# Mutating a minibinder against Mucoromycota tropomyosin

The target was tropomyosin from Mucoromycota.

Target sequence: MEKFKERIQTLRDENRKVEERAEAAEAKNKSLEQEHIAKDHELHSLENKVKNLTEDLEKAEEKIKNLKAVEESDSSAKNQNESLVRKINLLETELDNAEKNLREMTKNFREADVKAGHFERKVQQLEGEIAERDKQNEELVLKNKELQGELDTLTDELSNI

Starting binder: SSSSSSGSSGWRILREKFRMAELARRVLRLAKEVALKNGGSNSKINSEIAEILEIVEEAIKVL

Folding the sequences together gives this model.
């Protein structure tokens, strides 16, 4: 009798610890889900901005293709032209750097996807552990009630002498 | 599962940014060809190139 009560208490303590871990993991997952929703809104805004700038670049490409047919010159244009060539070279360098950063972001996205999958699997594992321990506790509680009922019956029988 | 959907949006934006970068590079190459070919002979062409470079600069900032 005392052995079963000690076993039940041990399972209750273990179940409480698993519940606390599961609750912490669920809270973490919920917090990450809220961040995910907020980032989805931000990504949608960035997507629209990229779309609009891409359209502007397409129009710019067409416009510059049409510029080849114009003939005219003046005295101030040479200095401006030299400045524009320097800016083009600068922008080429900045674009190279931005492409390198995009490749690094691709790597970071892969790592973040792996991490998100890990947390999702951990929550599933903990939920399974809680279910198994709940089953064991329920079985032991029923056994304890059965044995306690047998003891109560014997105690009542001894009192009737 | 929701985070997988958000990851899909992130991958799409990265893909679109790479497309935008490719387009910006084409525009810069064309602008450079026009600027070098004309040698600064046409101030109207220079003004149009300057406007186009502002668009490229904004696109690079978004990358």
């Amino acid at each position: 009798m005392e052995k079963f009560k000690e076993r039940i208490q041990t399972l209750r303590d273990e179940n409480r610890k698993v519940e606390e871990r599961a609750e912490a993991a669920e809270a973490k997952n919920k917090s990450l889900e809220q961040e995910h929703i907020a980032k989805d809104h931000e990504l949608h805004s960035l997507e629209n901005k990229v779309k609009n700038l891409t359209e502007d670049l397409e129009k710019a490409e067409e416009k510059i293709k049409n510029l080849k047919a114009v003939e005219e010159s003046d005295s101030s244009a040479k200095n401006q032209n030299e400045s524009l060539v320097r800016k083009i070279n600068l922008l080429e360098t900045e674009l190279d750097n931005a492409e390198k950063n995009l490749r690094e972001m691709t790597k970071n996205f892969r790592e973040a996807d792996v991490k998100a999958g890990h947390f999702e699997r951990k929550v599933q594992q903990l939920e399974g552990e809680i279910a198994e321990r709940d089953k064991q506790n329920e079985e032991l509680v029923l056994k304890n009630k059965e044995l306690q009922g047998e003891l109560d019956t014997l105690t009542d029988e001894l009192s009737n002498i | 599962s929701s985070s997988s959907s958000s990851g899909s949006s992130g991958w799409r934006i990265l893909r679109e940014k790479f497309r935008m970068a490719e387009l910006a590079r084409r525009v810069l190459r064309l602008a450079k060809e026009v600027a070098l070919k004309n040698g600064g002979s046409n101030s109207k062409i220079n003004s149009e190139i300057a406007e186009i470079l502002e668009i490229v600069e904004e696109a690079i900032k978004v990358l």

All structures and binding outcomes here were predicted by computation, and none was measured.

## The two binder helices

In round 1, L23Q/L28R/K32L/A59F left the binder a weaker one, by prediction. On binder helix 1, Q23 lost packing against target T54 and E58, and L32 gave up a hydrogen bond to target N89 and a salt bridge to E92. R28 took over that bridge, but brought a charge beside the target's hydrophobic I88 and L91. On helix 2, F59 pressed against target L53, T54 and L57. The misplaced charge or the added bulk may have outweighed the new contacts, and the starting design remained the parent.

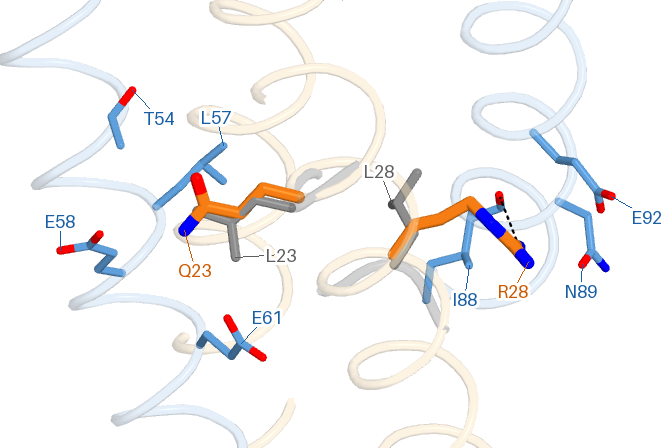
L28R and L23Q near target L57, I88 and E92, with old side chains gray, new ones orange and target residues blue. Here and below, any dashes link polar atoms that lie close in one sampled model; the description keeps to bonds found in a majority of the models.

Under the round 2 variant, L14F/R25P/A31Y/A59Y, interaction with the target was predicted to be strongly disfavored. F14 extended its packing to target L102 and T106, while Y31 reached target A60 and I64, and Y59 reached L95. P25, however, lost the salt bridges to target D96 and E99. A mid-helix proline also breaks backbone hydrogen bonding, so it was a plausible culprit, as was crowding by the tyrosines. The parent was kept.

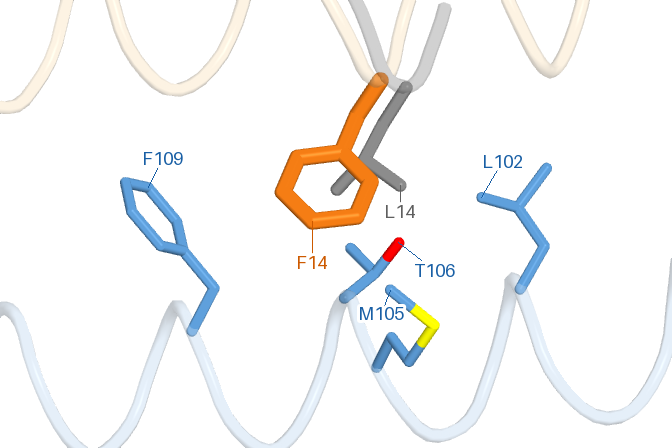
L14F beside target L102, M105, T106 and F109.

## Flanking side chains and loops

The computed outcome of S6P/F18K/L30M in round 3 was an essentially unchanged complex, so the parent stayed. In the opening loop, P6 swapped a hydrogen bond to target H36 for packing. M30 preserved leucine's contacts with target E61, I64 and K65. K18 lost the ring's packing on target L102 and R103, suggesting that this ring was dispensable.

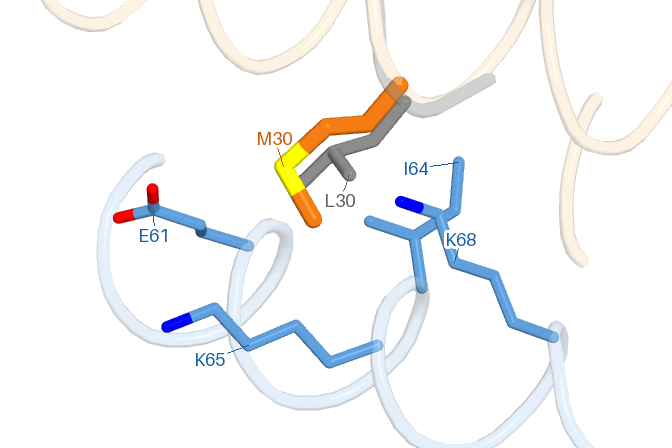
L30M with target E61, I64, K65 and K68.

In round 4, modelled binding after L14I/L23K/R26K/I55K remained comparable. K23 gained a salt bridge to target E61, and K26 kept its own, though close to the target's positive K65. I14 traded target M105 for T106, and K55 on helix 2 drew away from target D56 and L57. Gains and losses may have cancelled, and nothing was carried forward.

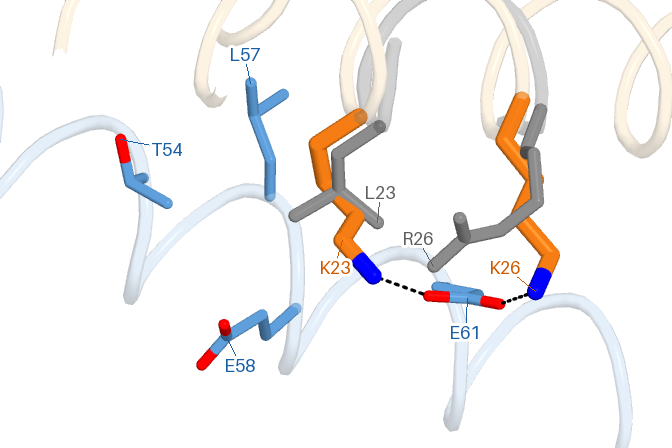
L23K and R26K near target L57, E58 and E61.

The round 5 change, F18Q/A50S/I55E, did not appreciably alter predicted affinity or displace the parent. Q18 and E55 largely lost their predecessors' packing, on target L102 and R103 and on target D56 and L57 respectively. S50, like alanine, only grazed target L84. These positions appeared to tolerate polar side chains.

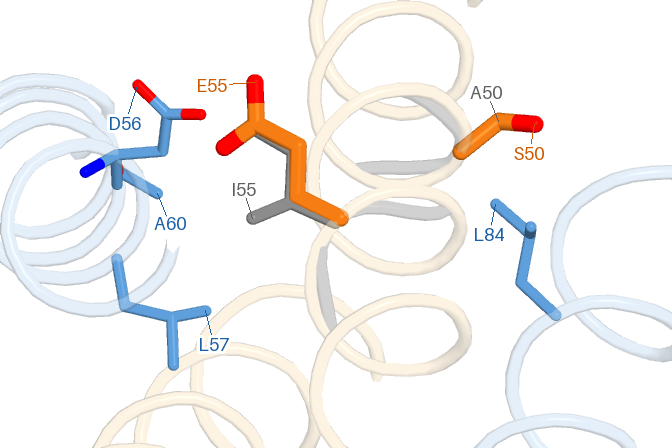
I55E and A50S with target D56, L57, A60 and L84.

Round 6 introduced S3A/R19K/N42K, with no net effect on computed binding. Binder position 3 had no lasting contact either way, and K19 lost the salt bridge to target E58. In the loop between the helices, K42 exchanged hydrogen bonds to target E72 for packing on E71. Such polar contacts may have added little because water competes for them. The parent was retained.

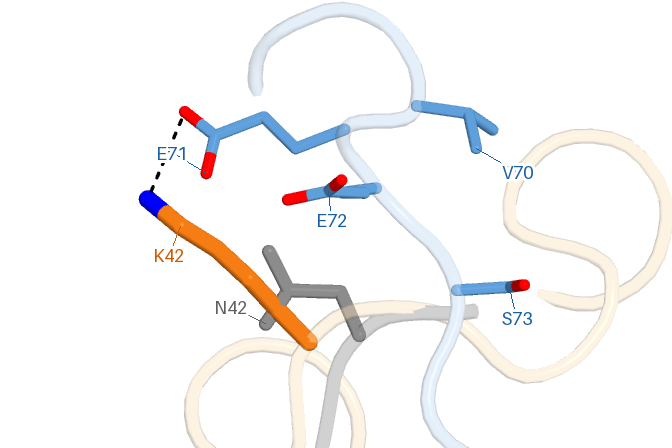
N42K beside target V70, E71, E72 and S73.

In round 7, K17R/K32M/L36Q/E54Q left an about equally good binder in the prediction, and was set aside. R17 shifted from target V50 toward L46 and M105. M32 replaced polar bonds to target N89 and E92 with packing on V85, which Q36 released. Q54, being neutral, lost the salt bridge to target K87. Neither lost bridge seemed essential.

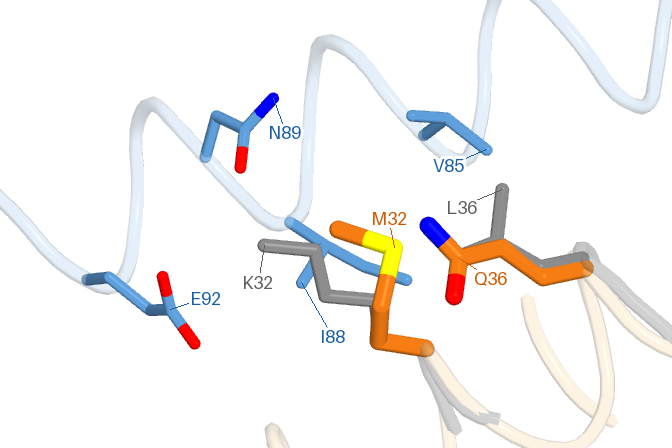
K32M and L36Q near target V85, I88, N89 and E92.

Under V27A/A35E/I49V/L63N in round 8, the modelled interaction was largely unaffected, and the parent stood. A27 lost packing on target E61, and N63, at the binder's tail, loosened from target A98. V49 still covered target L84, while E35 added a side-chain hydrogen bond to target N81, perhaps offsetting the losses.

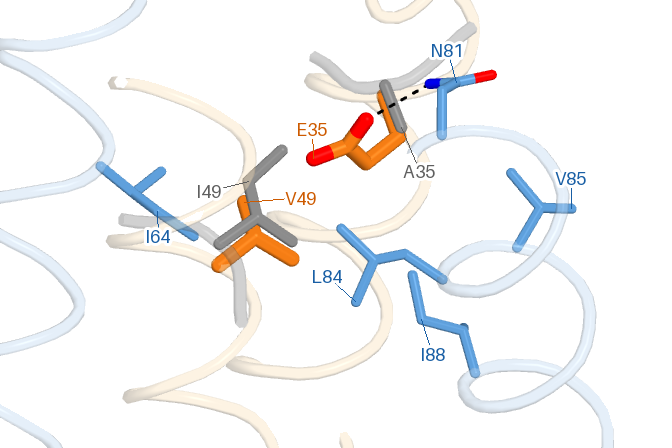
A35E and I49V near target N81, L84 and I88.

## Along the target's leucine-rich stretches

The predicted outcome of R19N/R26Y/I55P/I60Y in round 9 was a destabilized complex, and the mutations were dropped. N19 and Y26 lost salt bridges to target E58 and E61. P55 and Y60 touched the same target residues as the isoleucines before them. Losing both bridges together could have mattered, as could proline strain in the middle of helix 2.

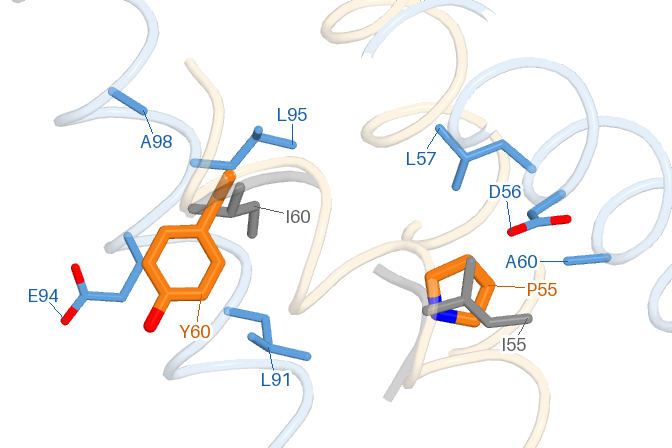
I60Y and I55P with target D56, L57, L91, E94 and L95.

In round 10, computed binding after M20W/R25I/A35Y deteriorated sharply, leaving the parent in place. The complex could not be modelled reliably, so the new contacts were unknown. In the parent, M20 lay against target V50 and L53, and A35 hydrogen-bonded through its backbone to target N81. Large rings may not have fitted there, and isoleucine could not replace the salt bridges from R25 to target D96 and E99.

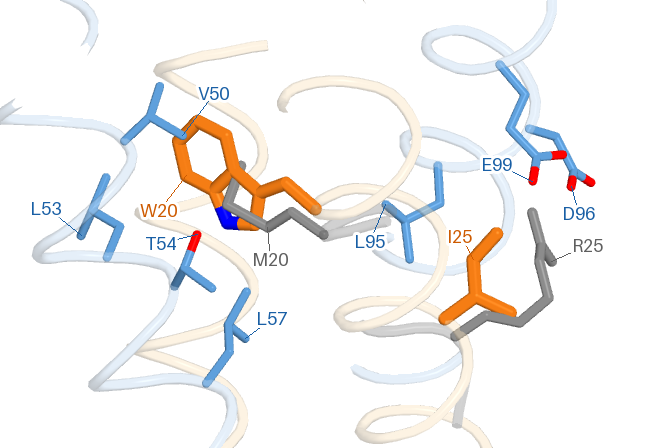
M20W and R25I with target V50, L53, D96 and E99.

The L23P/L28F/S43Q change in round 11 left predicted affinity about level and was not adopted. F28 kept leucine's contacts with target I88, L91 and E92 and added L95, consistent with a site suited to hydrophobic side chains. Q43 in the loop only brushed the target. P23 retained just target L57, and the contacts did not explain why this mid-helix proline was tolerated.

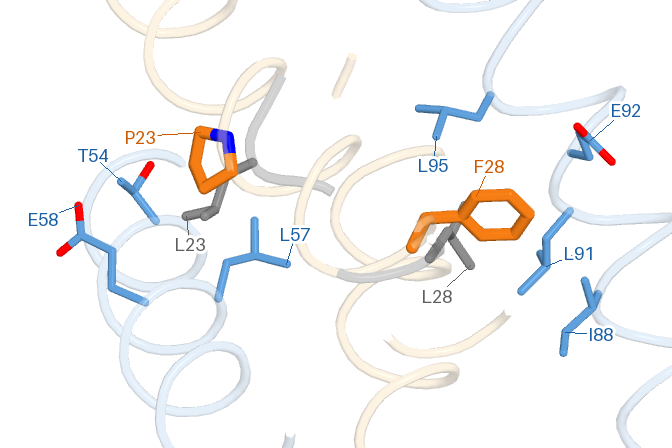
L28F and L23P near target L57, I88, L91 and L95.

Round 12 brought G10N/F18A/V27A/L63V, and what followed for modelled binding was no net effect. N10 packed on target F109 and V63 reached target L102, while A18 and A27 gave up their packing. Binder position 18 had now accepted lysine, glutamine and alanine without evident cost. The parent stayed.

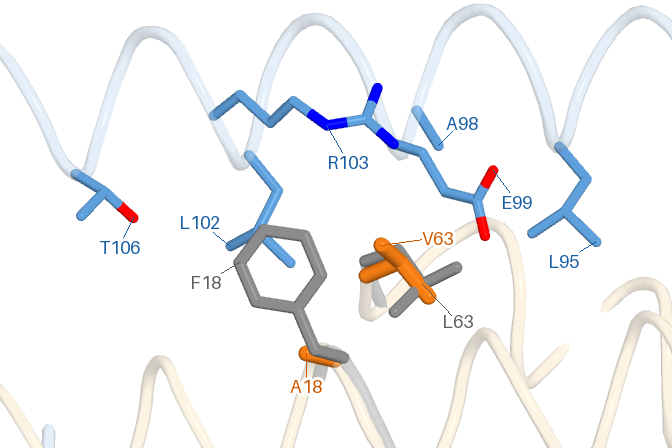
L63V and F18A near target A98, L102 and R103.

## Around the turn between the helices

In round 13, L36E/N46P/I55L left the binder a stronger one, by prediction, and this variant became the parent. E36 largely released target V85, and L55 kept the packing on target D56 and L57. P46 lost hydrogen bonds to target A77 and N81 but still rested on Q80. Nearby, binder E33 gained a salt bridge to target K68, and binder N38 met target E71.

Proline often suits the start of a helix, and leucine favors helices more than isoleucine does, so a better-organized helix 2 was one possible explanation. No single mutation could be credited.

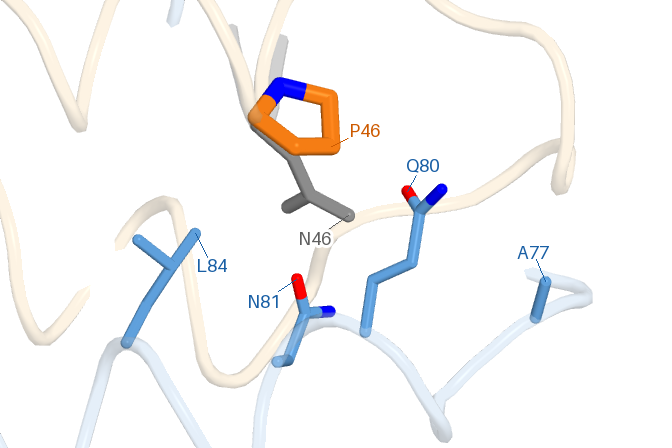
N46P beside target A77, Q80, N81 and L84.

Under V27I/L30R/A35I in round 14, interaction was predicted to be about the same as for the new parent, which was kept. The larger I27 added target L57, and I35 exchanged its backbone hydrogen bond for packing on target N81 and L84. R30 held target I64 but lost E61 and K65. The bridge from binder E33 to target K68 also vanished, perhaps balancing the added packing.

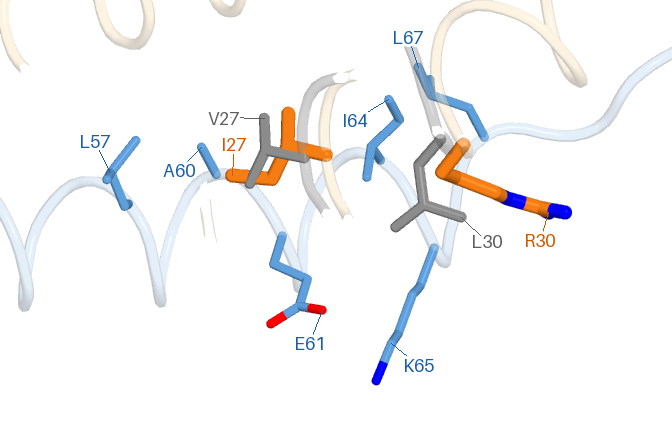
L30R and V27I near target L57, E61, I64 and K65.

The computed outcome of S1N/E16M/S41K in round 15 was an essentially unchanged complex. M16 removed a negative charge near target E47 and packed on target E47, V50 and K51. N1 made no lasting contact, and K41 only skimmed target E72 to D74. The contacts did not show why the relieved repulsion brought no gain, and the parent remained.

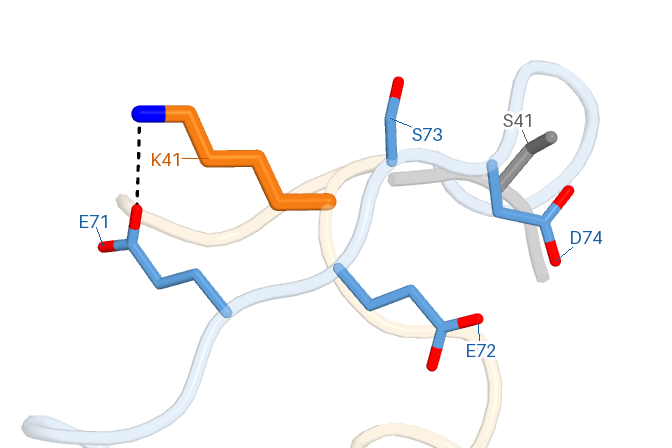
S41K near target E71, E72, S73 and D74, with the old binder laid onto the new pose.

## Facing target L43 to K68

In round 16, predicted binding after A24L/L30E/I52Y/L53F remained comparable. L24 reached target L57 and L95, and E30 traded target E61 and I64 for a salt bridge to K68. On helix 2, Y52 added target K63 and F53 added target L84. Binder M20 and P46 each lost a contact, so the bulk may have mainly redistributed the packing. The parent was retained.

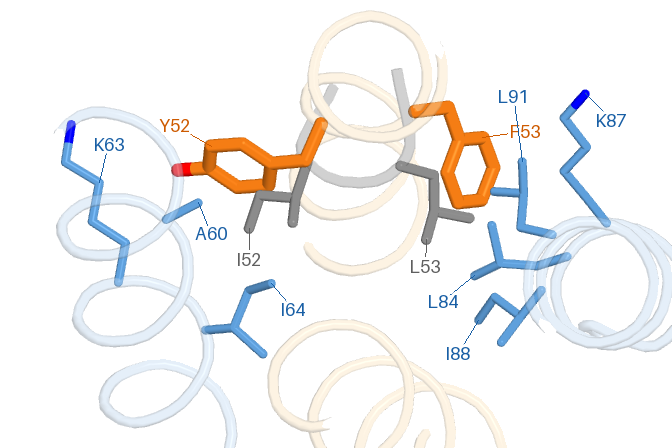
L53F and I52Y near target A60, I64, L84, I88 and L91.

The round 17 change, F18Y/V27I/V34I, did not appreciably alter modelled affinity and was not kept. Y18 exchanged packing on target R103 for a hydrogen bond to T106. I27 added target L57 and A60, and I34 added target I64 and L67. Binder A35 lost its hydrogen bond to target N81, one of several small losses that may have offset these gains.

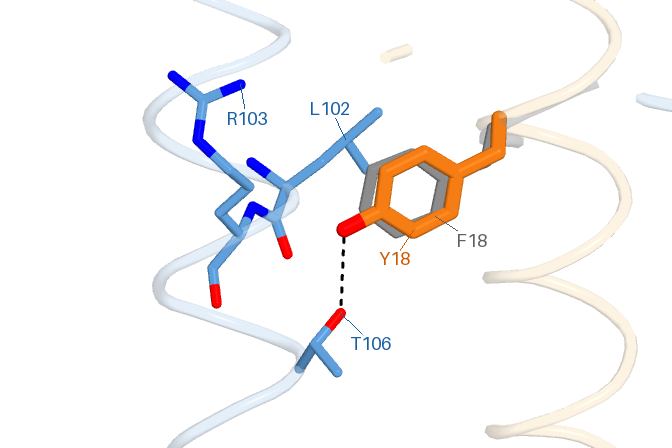
F18Y with target L102, R103 and T106.

Round 18 introduced S9P/E16M/V27I/L30R, and what followed for predicted binding was enhancement, so these mutations were kept. P9 packed on target L43 at the start of helix 1, where proline is easily accommodated. M16 again replaced repulsion from target E47 with packing, I27 reached target L57, and R30 rested on target I64. Those three had appeared in neutral variants, but with other partners, so the gain could have come from S9P or from the combination.

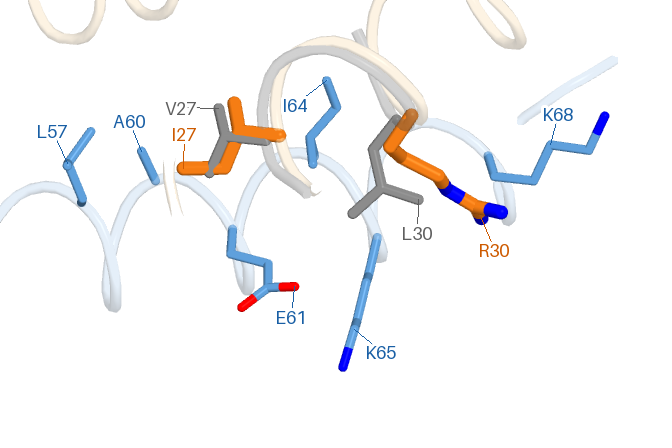
L30R and V27I with target L57, E61, I64 and K68.

## What the target wants from a binder

The best design, the round 18 variant, carried S9P/E16M/V27I/L30R/L36E/N46P/I55L. It had a confidently modelled interface and was predicted to bind far better than the starting design.

Final binder: SSSSSSGSPGWRILRMKFRMAELARRILRRAKEVAEKNGGSNSKIPSEIAEILELVEEAIKVL

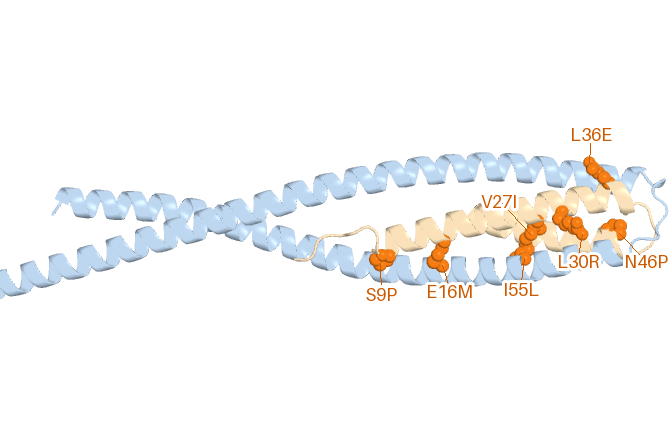
The whole final complex, with the target pale blue, the binder pale orange and side chains that differ from the start as orange spheres.

The predictions favored hydrophobic contact along both helices. Binder W11 and L14 covered the patch around target F109, while binder I13, M16, M20 and I27 followed target L43 to L57. Binder L28, I49, L53 and I60 lined target L84 to L95. Some of these, including W11 and I13, were never mutated, so their importance was inferred from contacts alone.

The favored design also paired binder R12, R25 and R26 with acidic target residues, and binder E51 and E57 with target lysines. R25 deserved the most care, since both variants lacking it were predicted to bind far worse, although each carried other mutations. Binder position 18 and the loop positions tried were permissive.

Each predicted gain included a proline at the start of a helix, at binder position 9 or 46. Mid-helix prolines at 25 and 55 accompanied losses, though one at 23 did not. The predictions also argued for caution with large aromatic rings at binder positions 20, 31, 35 and 59, and with removing the positive charges at 19 and 26 together.